Interviewer: The target is the flagellar protein FliT from Pseudoalteromonas: MLAKQLSDLEEQLKKLKLLLKENDLDGCTKAYGQLDKDVRYVFDGKQDLSESDLEACQRFYDNFTQVTSAIIEQKKSLAKDIGAHLSTQKKLNVYKSIK

The starting minibinder is: QSERERRRLRRRKKKLAIKLFAGRNRFASHLKTLQKAKNILKRVIRRNNGEADEEEVEEEEAELEEMEEEDEEDEEEEERIEAAAEAIEALDEQ

In silico complex, binder last:
């Protein structure tokens, strides 16, 4: 019963990862909204989870965290690229301002 | 026995719920700032062969600092959430 719900969560996360790779950030936002609703349904319910259910939940959490980390790593890479371009531009401005 | 195991599993569920719900806003926030970073890079690359306005460069540097501060706050928040989760597990010894 709950195993189906957890399998569906993993599939939704997979779709989210694909949308991120395709740079479809509007799609990512919508997919995350649905994922968040389904996670709340599992955890807000009064149903007791078996040990195997909790292990599946832990795996899902680990996978979700990896997607978030991938976003953070992309941001760090972009920040380095931006900084390098800005540093070059600043050197040009200083050079031009020397009397 | 069975009651003790039921309590243990409920605590594990609560621990995971805390972590997952704390992570929901983190994901949305990082996704939004990822879009900002991509837009900044596009702008900076387009003008790379031209002279940049000093005010634009300062704004863009400030935005980079904000992203780094957000990532540091995120790492600190993760540490706090992990500590809270460990405190919940420590109750199993009683």
């Amino acid at each position: 019963m709950l195993a189906k719900q957890l399998s569906d969560l993993e599939e939704q996360l997979k779709k989210l990862k694909l949308l991120l790779k395709e740079n479809d950030l509007d799609g990512c936002t919508k997919a995350y909204g649905q994922l968040d609703k389904d996670v709340r349904y599992v955890f807000d319910g009064k149903q007791d989870l078996s040990e195997s259910d909790l292990e599946a939940c832990q795996r899902f959490y680990d996978n979700f965290t990896q997607v978030t980390s991938a976003i953070i790593e992309q941001k760090k890479s972009l920040a380095k690229d931006i900084g390098a371009h800005l540093s070059t531009q600043k050197k040009l401005n200083v050079y031009k301002s020397i009397k | 026995q069975s009651e003790r195991e039921r309590r243990r599993l409920r605590r594990r569920k609560k621990k995971l719920a805390i972590k997952l719900f704390a992570g929901r806003n983190r994901f949305a926030s990082h996704l939004k700032t990822l879009q900002k970073a991509k837009n900044i890079l596009k702008r900076v690359i387009r003008r790379n062969n031209g002279e940049a306005d000093e005010e634009e460069v300062e704004e863009e540097e400030a935005e980079l600092e904000e992203m780094e501060e957000e990532d540091e706050e995120d790492e600190e928040e993760e540490e706090r959430i992990e500590a809270a989760a460990e405190a919940i597990e420590a109750l199993d010894e009683q």

Designer: All the structures, and every gain, loss or neutral result, are computed rather than measured.

Interviewer: The first candidate is Glu5→Arg + Ala17→Phe + Arg26→Lys + Ile40→Trp. On the target, the original residues respectively lie near Glu51, touch Phe43, graze Thr68 and Ile72, and touch Ile82. What happens?

Designer: Predicted binding is reduced, so the starting design remains the incumbent. Both new rings merely keep the old partners, and positions 5 and 26 have no lasting contact. The added bulk may fit poorly.

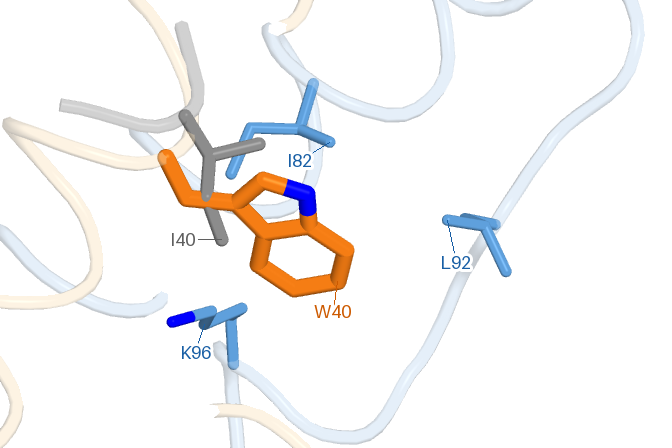
Ile40→Trp with target Ile82, Leu92 and Lys96, showing the old side chain in gray, the new in orange and target residues in blue. Dashes in these pictures mark polar contacts in a single prediction; some don't hold up in repeat predictions, and the text doesn't count them.

Interviewer: What about Phe21→Met + Phe27→Tyr + Leu31→Ala + Ile40→Glu? The old residues' target partners include Phe43, Tyr32, Cys28 and Ile82, respectively.

Designer: The set is predicted to be neutral and is not kept. Binder Met21 and Ala31 largely lose contact, while Tyr27 and Glu40 hold similar partners, suggesting some of the original packing is dispensable.

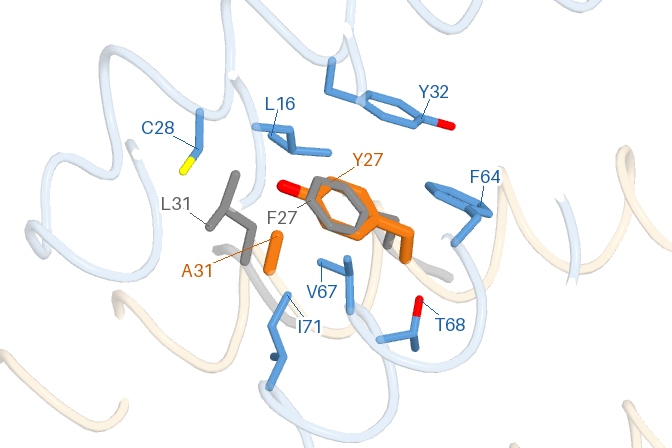
Phe27→Tyr + Leu31→Ala with target Cys28, Tyr32, Phe64 and Ile71.

Interviewer: Next is Arg8→Glu + Val57→Ala + Glu70→Asp + Asp74→Asn. Binder Arg8 and Glu70 form salt bridges with target Glu51 and Lys75, Val57 meets target Leu86 and Lys90, and Asp74 is peripheral.

Designer: This is predicted to weaken binding. Both bridges vanish, and binder Ala57 only brushes target Leu86. Lost hydrophobic contact may contribute, though no replacement is isolated.

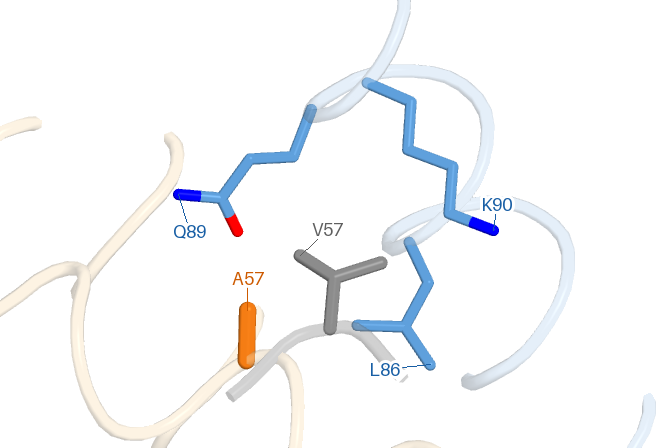
Val57→Ala with target Leu86, Gln89 and Lys90.

Interviewer: And Thr33→Ala alone, where the threonine hydrogen-bonds to target Lys75?

Designer: It is predicted to stabilize the complex and becomes the incumbent. Alanine rests against that lysine, and binder Asn49 gains contact with target Leu92. Perhaps the hydrogen bond offers little over bonding to water.

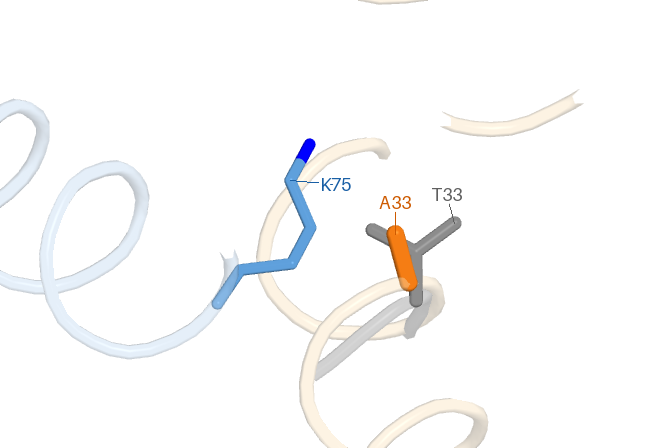
Thr33→Ala beside target Lys75.

Interviewer: How does Lys13→Pro fare? The lysine touches target Phe43 and Leu49 and hydrogen-bonds to the backbone of target Gly45 and Gln47.

Designer: It is predicted to be deleterious. Proline touches target Leu49 and Leu54, but cannot donate those bonds and probably strains the binder's first helix.

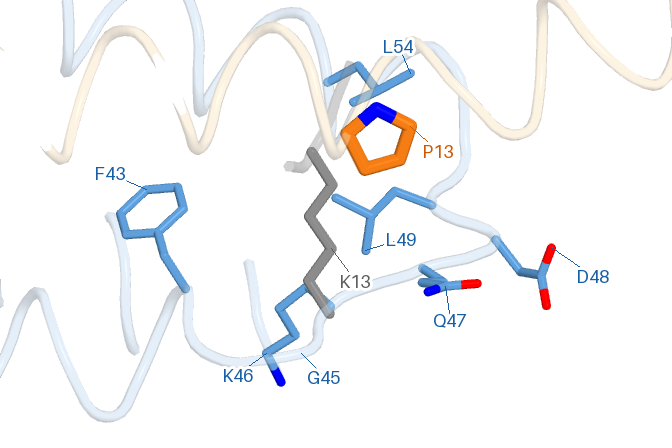
Lys13→Pro with target Gly45, Gln47, Leu49 and Leu54.

Interviewer: Consider Lys19→Arg + Phe27→Ala + Gln35→Arg + Leu41→Tyr. In order, the old residues contact target Tyr61, a hydrophobic patch around Tyr32 and Phe64, Leu25, and Asp81 with Ile82.

Designer: Predicted binding is improved, and all four join the incumbent. Binder Arg19 keeps its partner, while Ala27 covers less of the patch. Binder Arg35 adds a salt bridge to target Asp26 and hydrogen bonds nearby, and the tyrosine also reaches target Leu78. That broader packing may help, but the credit belongs to the set.

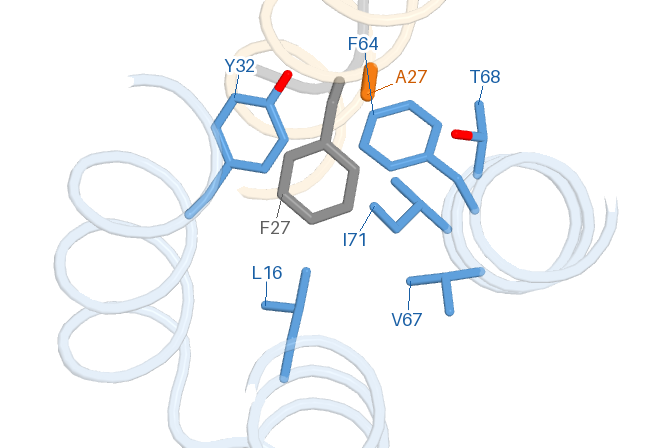
Phe27→Ala with target Leu16, Tyr32, Phe64 and Ile71.

Interviewer: What of Lys38→Ser, given that the lysine lies against target Leu25 and Leu78?

Designer: Predicted binding is unchanged, so the incumbent stays. Serine scarcely reaches either leucine, which suggests those contacts add little.

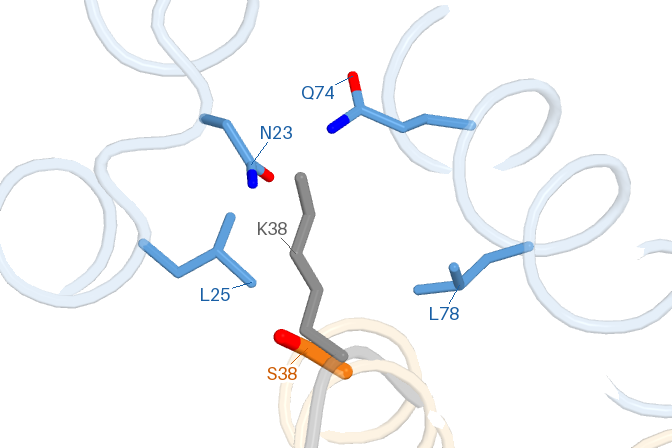
Lys38→Ser with target Leu25 and Leu78.

Interviewer: Then comes Gly23→Ser + Val57→Leu + Glu61→Ile + Glu78→Gln. Binder Val57 and Glu61 touch target Leu86, Glu61 also pairs with target Lys90, and the others make only glancing contact.

Designer: The predicted effect is neutral, and none is kept. Serine meets target Tyr61 and Phe64, leucine shifts to target Gln89 and Lys90, and isoleucine retains target Leu86. Binder Glu54 and Glu58 now pair with the lysine, possibly compensating for the lost bridge.

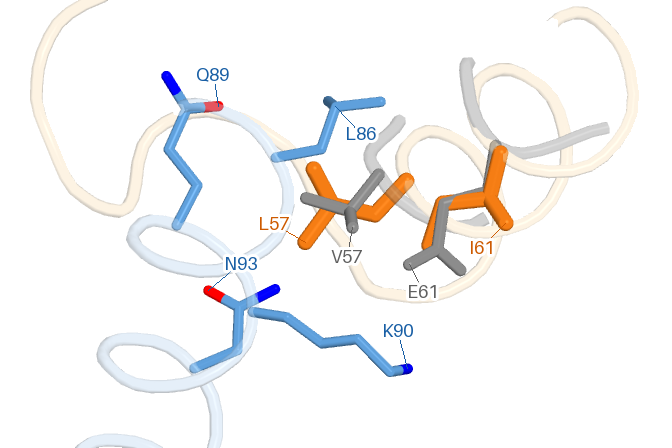
Val57→Leu + Glu61→Ile with target Leu86, Gln89 and Lys90.

Interviewer: And Arg19→Val + Leu20→Val + Gly23→Ile + Arg24→Trp? On the target, the first touches Tyr61, the second Val39 and Phe43, the third grazes Phe64, and the fourth pairs with Asp36.

Designer: Together they are predicted to destabilize the complex. Isoleucine and tryptophan pack widely around target Phe64, but the salt bridge disappears and binder Val20 misses target Val39. Those losses may outweigh the added packing.

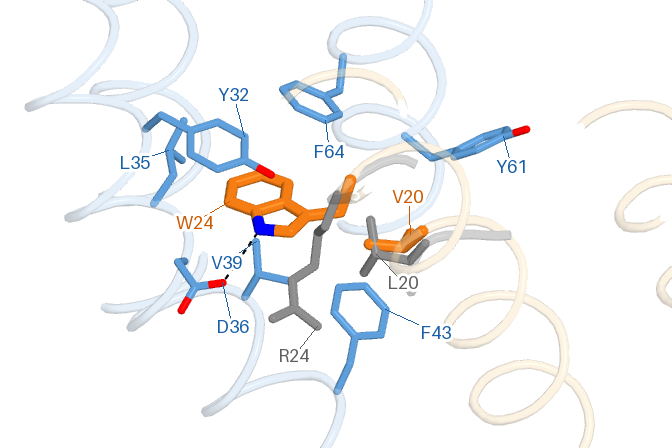
Arg24→Trp + Leu20→Val with target Tyr32, Asp36, Val39 and Phe43.

Interviewer: Take Leu31→Tyr + Leu34→Asn + Lys38→Leu + Glu75→Ser. Both original leucines touch target Ile71, binder Leu34 and Lys38 share target Leu25, and binder Glu75 skims target Lys76.

Designer: Predicted binding is sharply reduced. Tyrosine adds target Leu16, while asparagine trades most of its predecessor's packing for hydrogen bonds to target Gln74 and the Ile71 backbone. A polar group on this greasy surface is a plausible cost, as is crowding by the tyrosine.

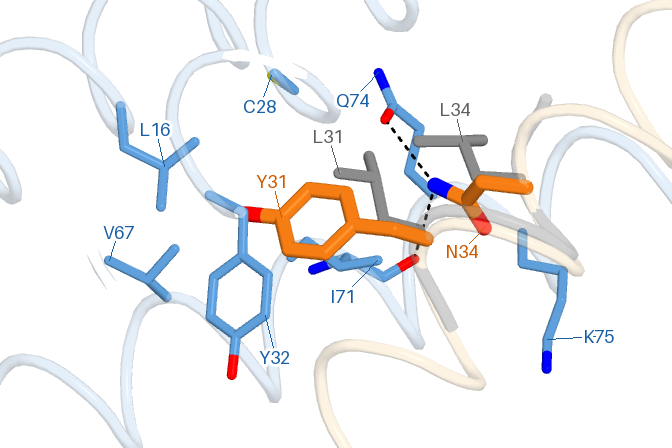
Leu34→Asn + Leu31→Tyr with target Leu16, Tyr32, Ile71 and Gln74.

Interviewer: What does Gly23→Glu do? The glycine hardly reaches target Phe64.

Designer: It is predicted to be neutral, so glycine stays. Glutamate lies against target Tyr61, Phe64 and Thr65 and hydrogen-bonds to target Thr68. The cost of partly burying a charge may cancel those gains.

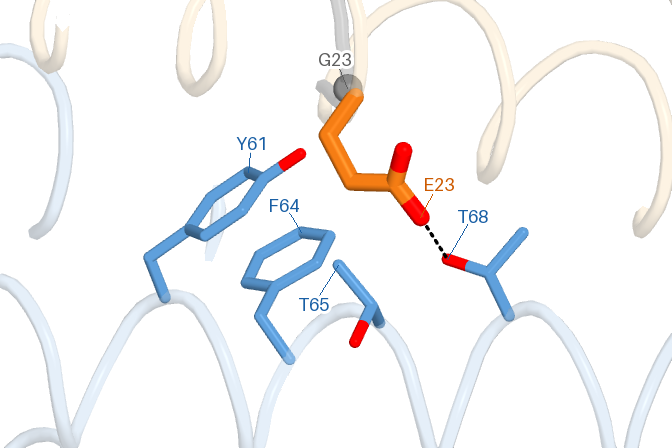
Gly23→Glu with target Tyr61, Phe64, Thr65 and Thr68.

Interviewer: And Leu20→Ile, where leucine sits on target Val39 and Phe43?

Designer: Binding is predicted to stay about the same, and leucine remains. Isoleucine keeps target Phe43 and exchanges Val39 for Tyr61, apparently an even hydrophobic trade.

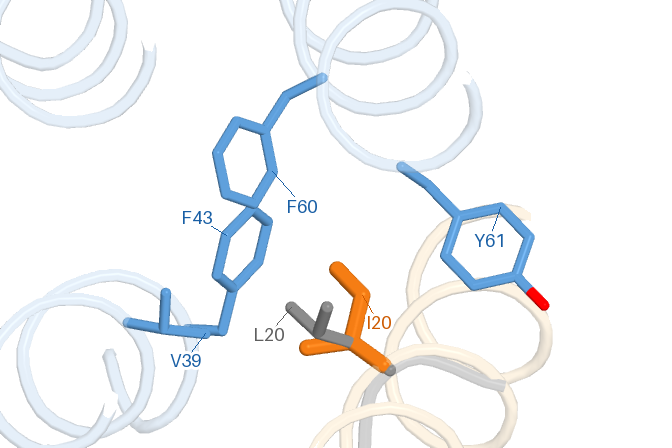
Leu20→Ile with target Val39, Phe43 and Tyr61.

Interviewer: How about Leu9→Glu + Glu61→Asp + Asp71→Ala + Glu78→Asp? On the target, the first touches Glu51 and Leu54, the next two pair with Lys90 and Lys75, and the fourth brushes Tyr61.

Designer: This candidate is predicted to be strongly deleterious. Binder Glu9 keeps target Leu54 and binder Asp61 keeps its bridge, but the bridge to target Lys75 goes, as does binder Lys13's bond to target Gly45. Repulsion between the new glutamate and target Glu51 may compound these losses.

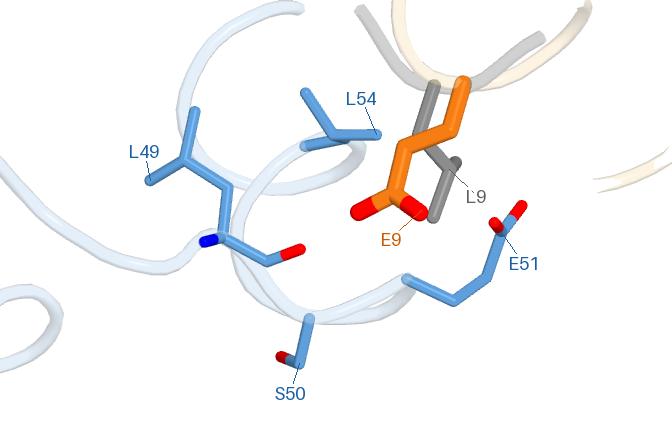
Leu9→Glu with target Glu51 and Leu54.

Interviewer: What follows from Arg8→Tyr? The arginine forms a salt bridge with target Glu51.

Designer: Predicted binding is unchanged, as is the incumbent. Tyrosine finds no stable partner, so the bridge seems expendable and probably does not by itself explain the earlier result involving Arg8→Glu.

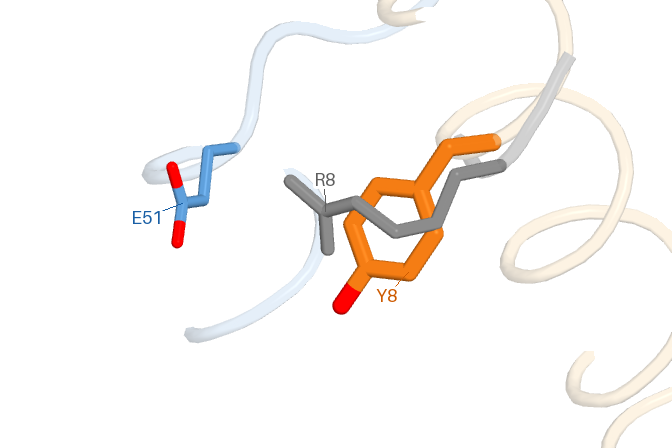
Arg8→Tyr with target Glu51.

Interviewer: And Gly50→Gln in the binder's loop, where the glycine backbone hydrogen-bonds to target Lys96?

Designer: That replacement is predicted to weaken binding. The bond is lost, along with binder Asn49's bond to target Gln89. Glycine may permit a turn that glutamine disfavors.

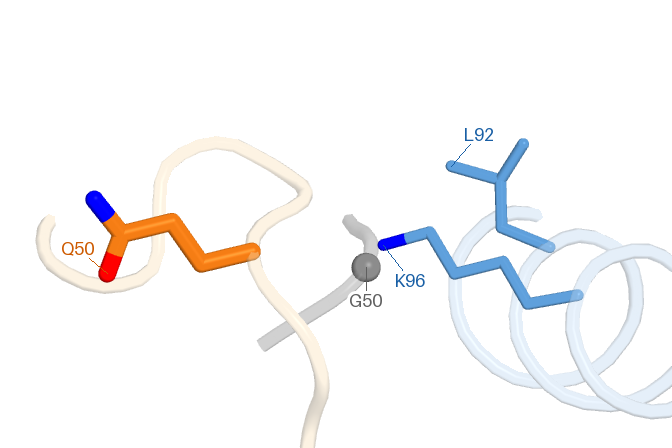
Gly50→Gln with target Leu92 and Lys96.

Interviewer: Arg35→Gln restores a starting residue. The arginine bonds to target Asp26, Thr29 and the Leu25 backbone. What is the result?

Designer: The reversal is predicted to be neutral, and arginine stays. Glutamine makes only faint contact with those three, so the earlier predicted gain probably owes more to the accompanying replacements.

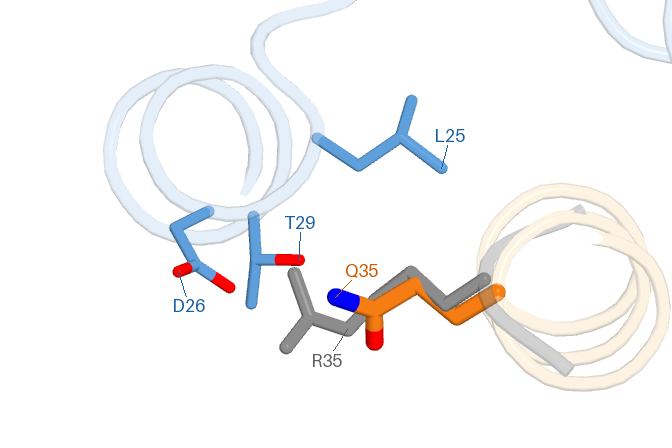
Arg35→Gln with target Leu25, Asp26 and Thr29.

Interviewer: Now Arg24→Lys + Arg35→Ser + Val44→Ala + Leu64→Phe. On the target, the arginines pair with Asp36 and Asp26, valine touches His85 and Leu86, and leucine touches Ala79 and Ile82.

Designer: These are predicted to destabilize the complex greatly. Lysine keeps its bridge and phenylalanine its partners, but serine loses the polar bonds and alanine the packing. Binder Arg47 and Asn49 also lose their bonds to target Gln89. Since position 35 tolerates glutamine, disruption around position 44 seems a likelier contributor.

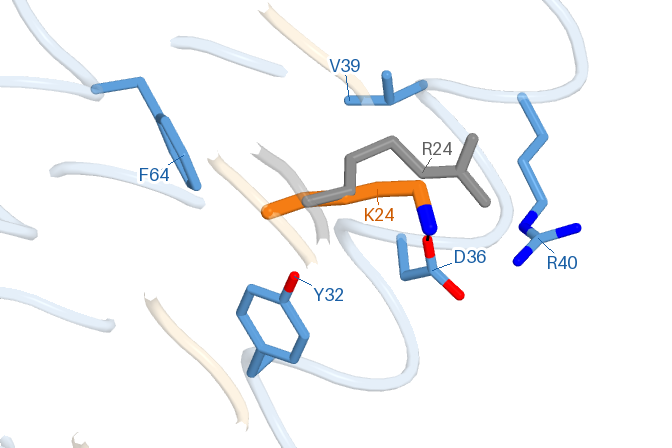
Arg24→Lys with target Tyr32, Asp36 and Arg40.

Interviewer: What about Lys13→Glu + Leu20→Met + Lys38→Arg + Leu64→Pro? The old residues' target partners include the Gly45 and Gln47 backbone, Phe43, Leu78 and Ile82, respectively.

Designer: Predicted binding is reduced. Glutamate bonds instead to the backbone of target Asp48 and Leu49, methionine reaches more aromatic rings, and arginine pairs with target Asp26. Proline shifts to target Leu86, and the bonds to target Gln89 disappear, possibly because the binder's second helix distorts.

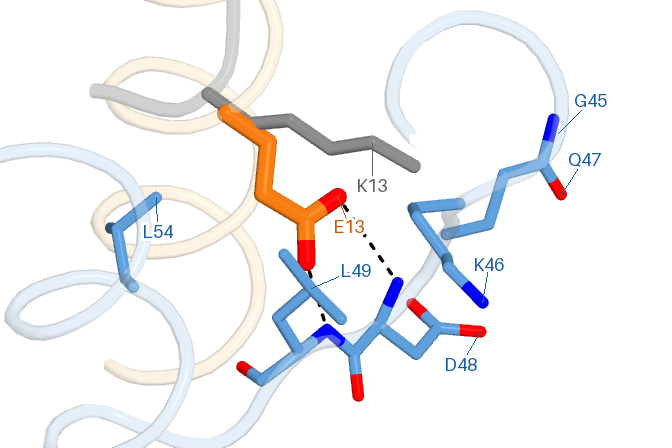
Lys13→Glu with target Gly45, Gln47, Asp48 and Leu49.

Interviewer: Which design comes out best overall?

Designer: The predictions favor the incumbent carrying Lys19→Arg + Phe27→Ala + Thr33→Ala + Gln35→Arg + Leu41→Tyr: QSERERRRLRRRKKKLAIRLFAGRNRAASHLKALRKAKNIYKRVIRRNNGEADEEEVEEEEAELEEMEEEDEEDEEEEERIEAAAEAIEALDEQ

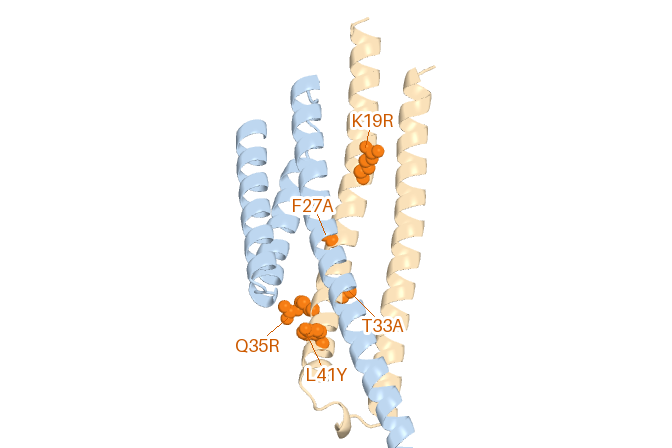
The final complex, with the target pale blue, the binder pale orange and side chains differing from the start as orange spheres.

Interviewer: So what does this target want from a binder?

Designer: The predictions favor a long hydrophobic face: binder Leu9 against target Leu54, leucine or isoleucine at 20 against target Phe43, and binder Leu34, Tyr41, Val44 and Leu64 along the target helix from Ile71 to Leu86. Alanine suits binder position 33 and suffices at 27. Around that face, they favor binder Lys13 bonding to the target's loop backbone, Arg24 opposite target Asp36, Asp71 opposite target Lys75, and glycine at 50.

Binder positions 8, 23, 35 and 38 each tolerate a change, so extra contacts need not improve predicted binding. The predictions argue against helical prolines, polar residues at 9 or 34, and disturbing the contacts around target Gln89, although much of this is inferred from combined replacements.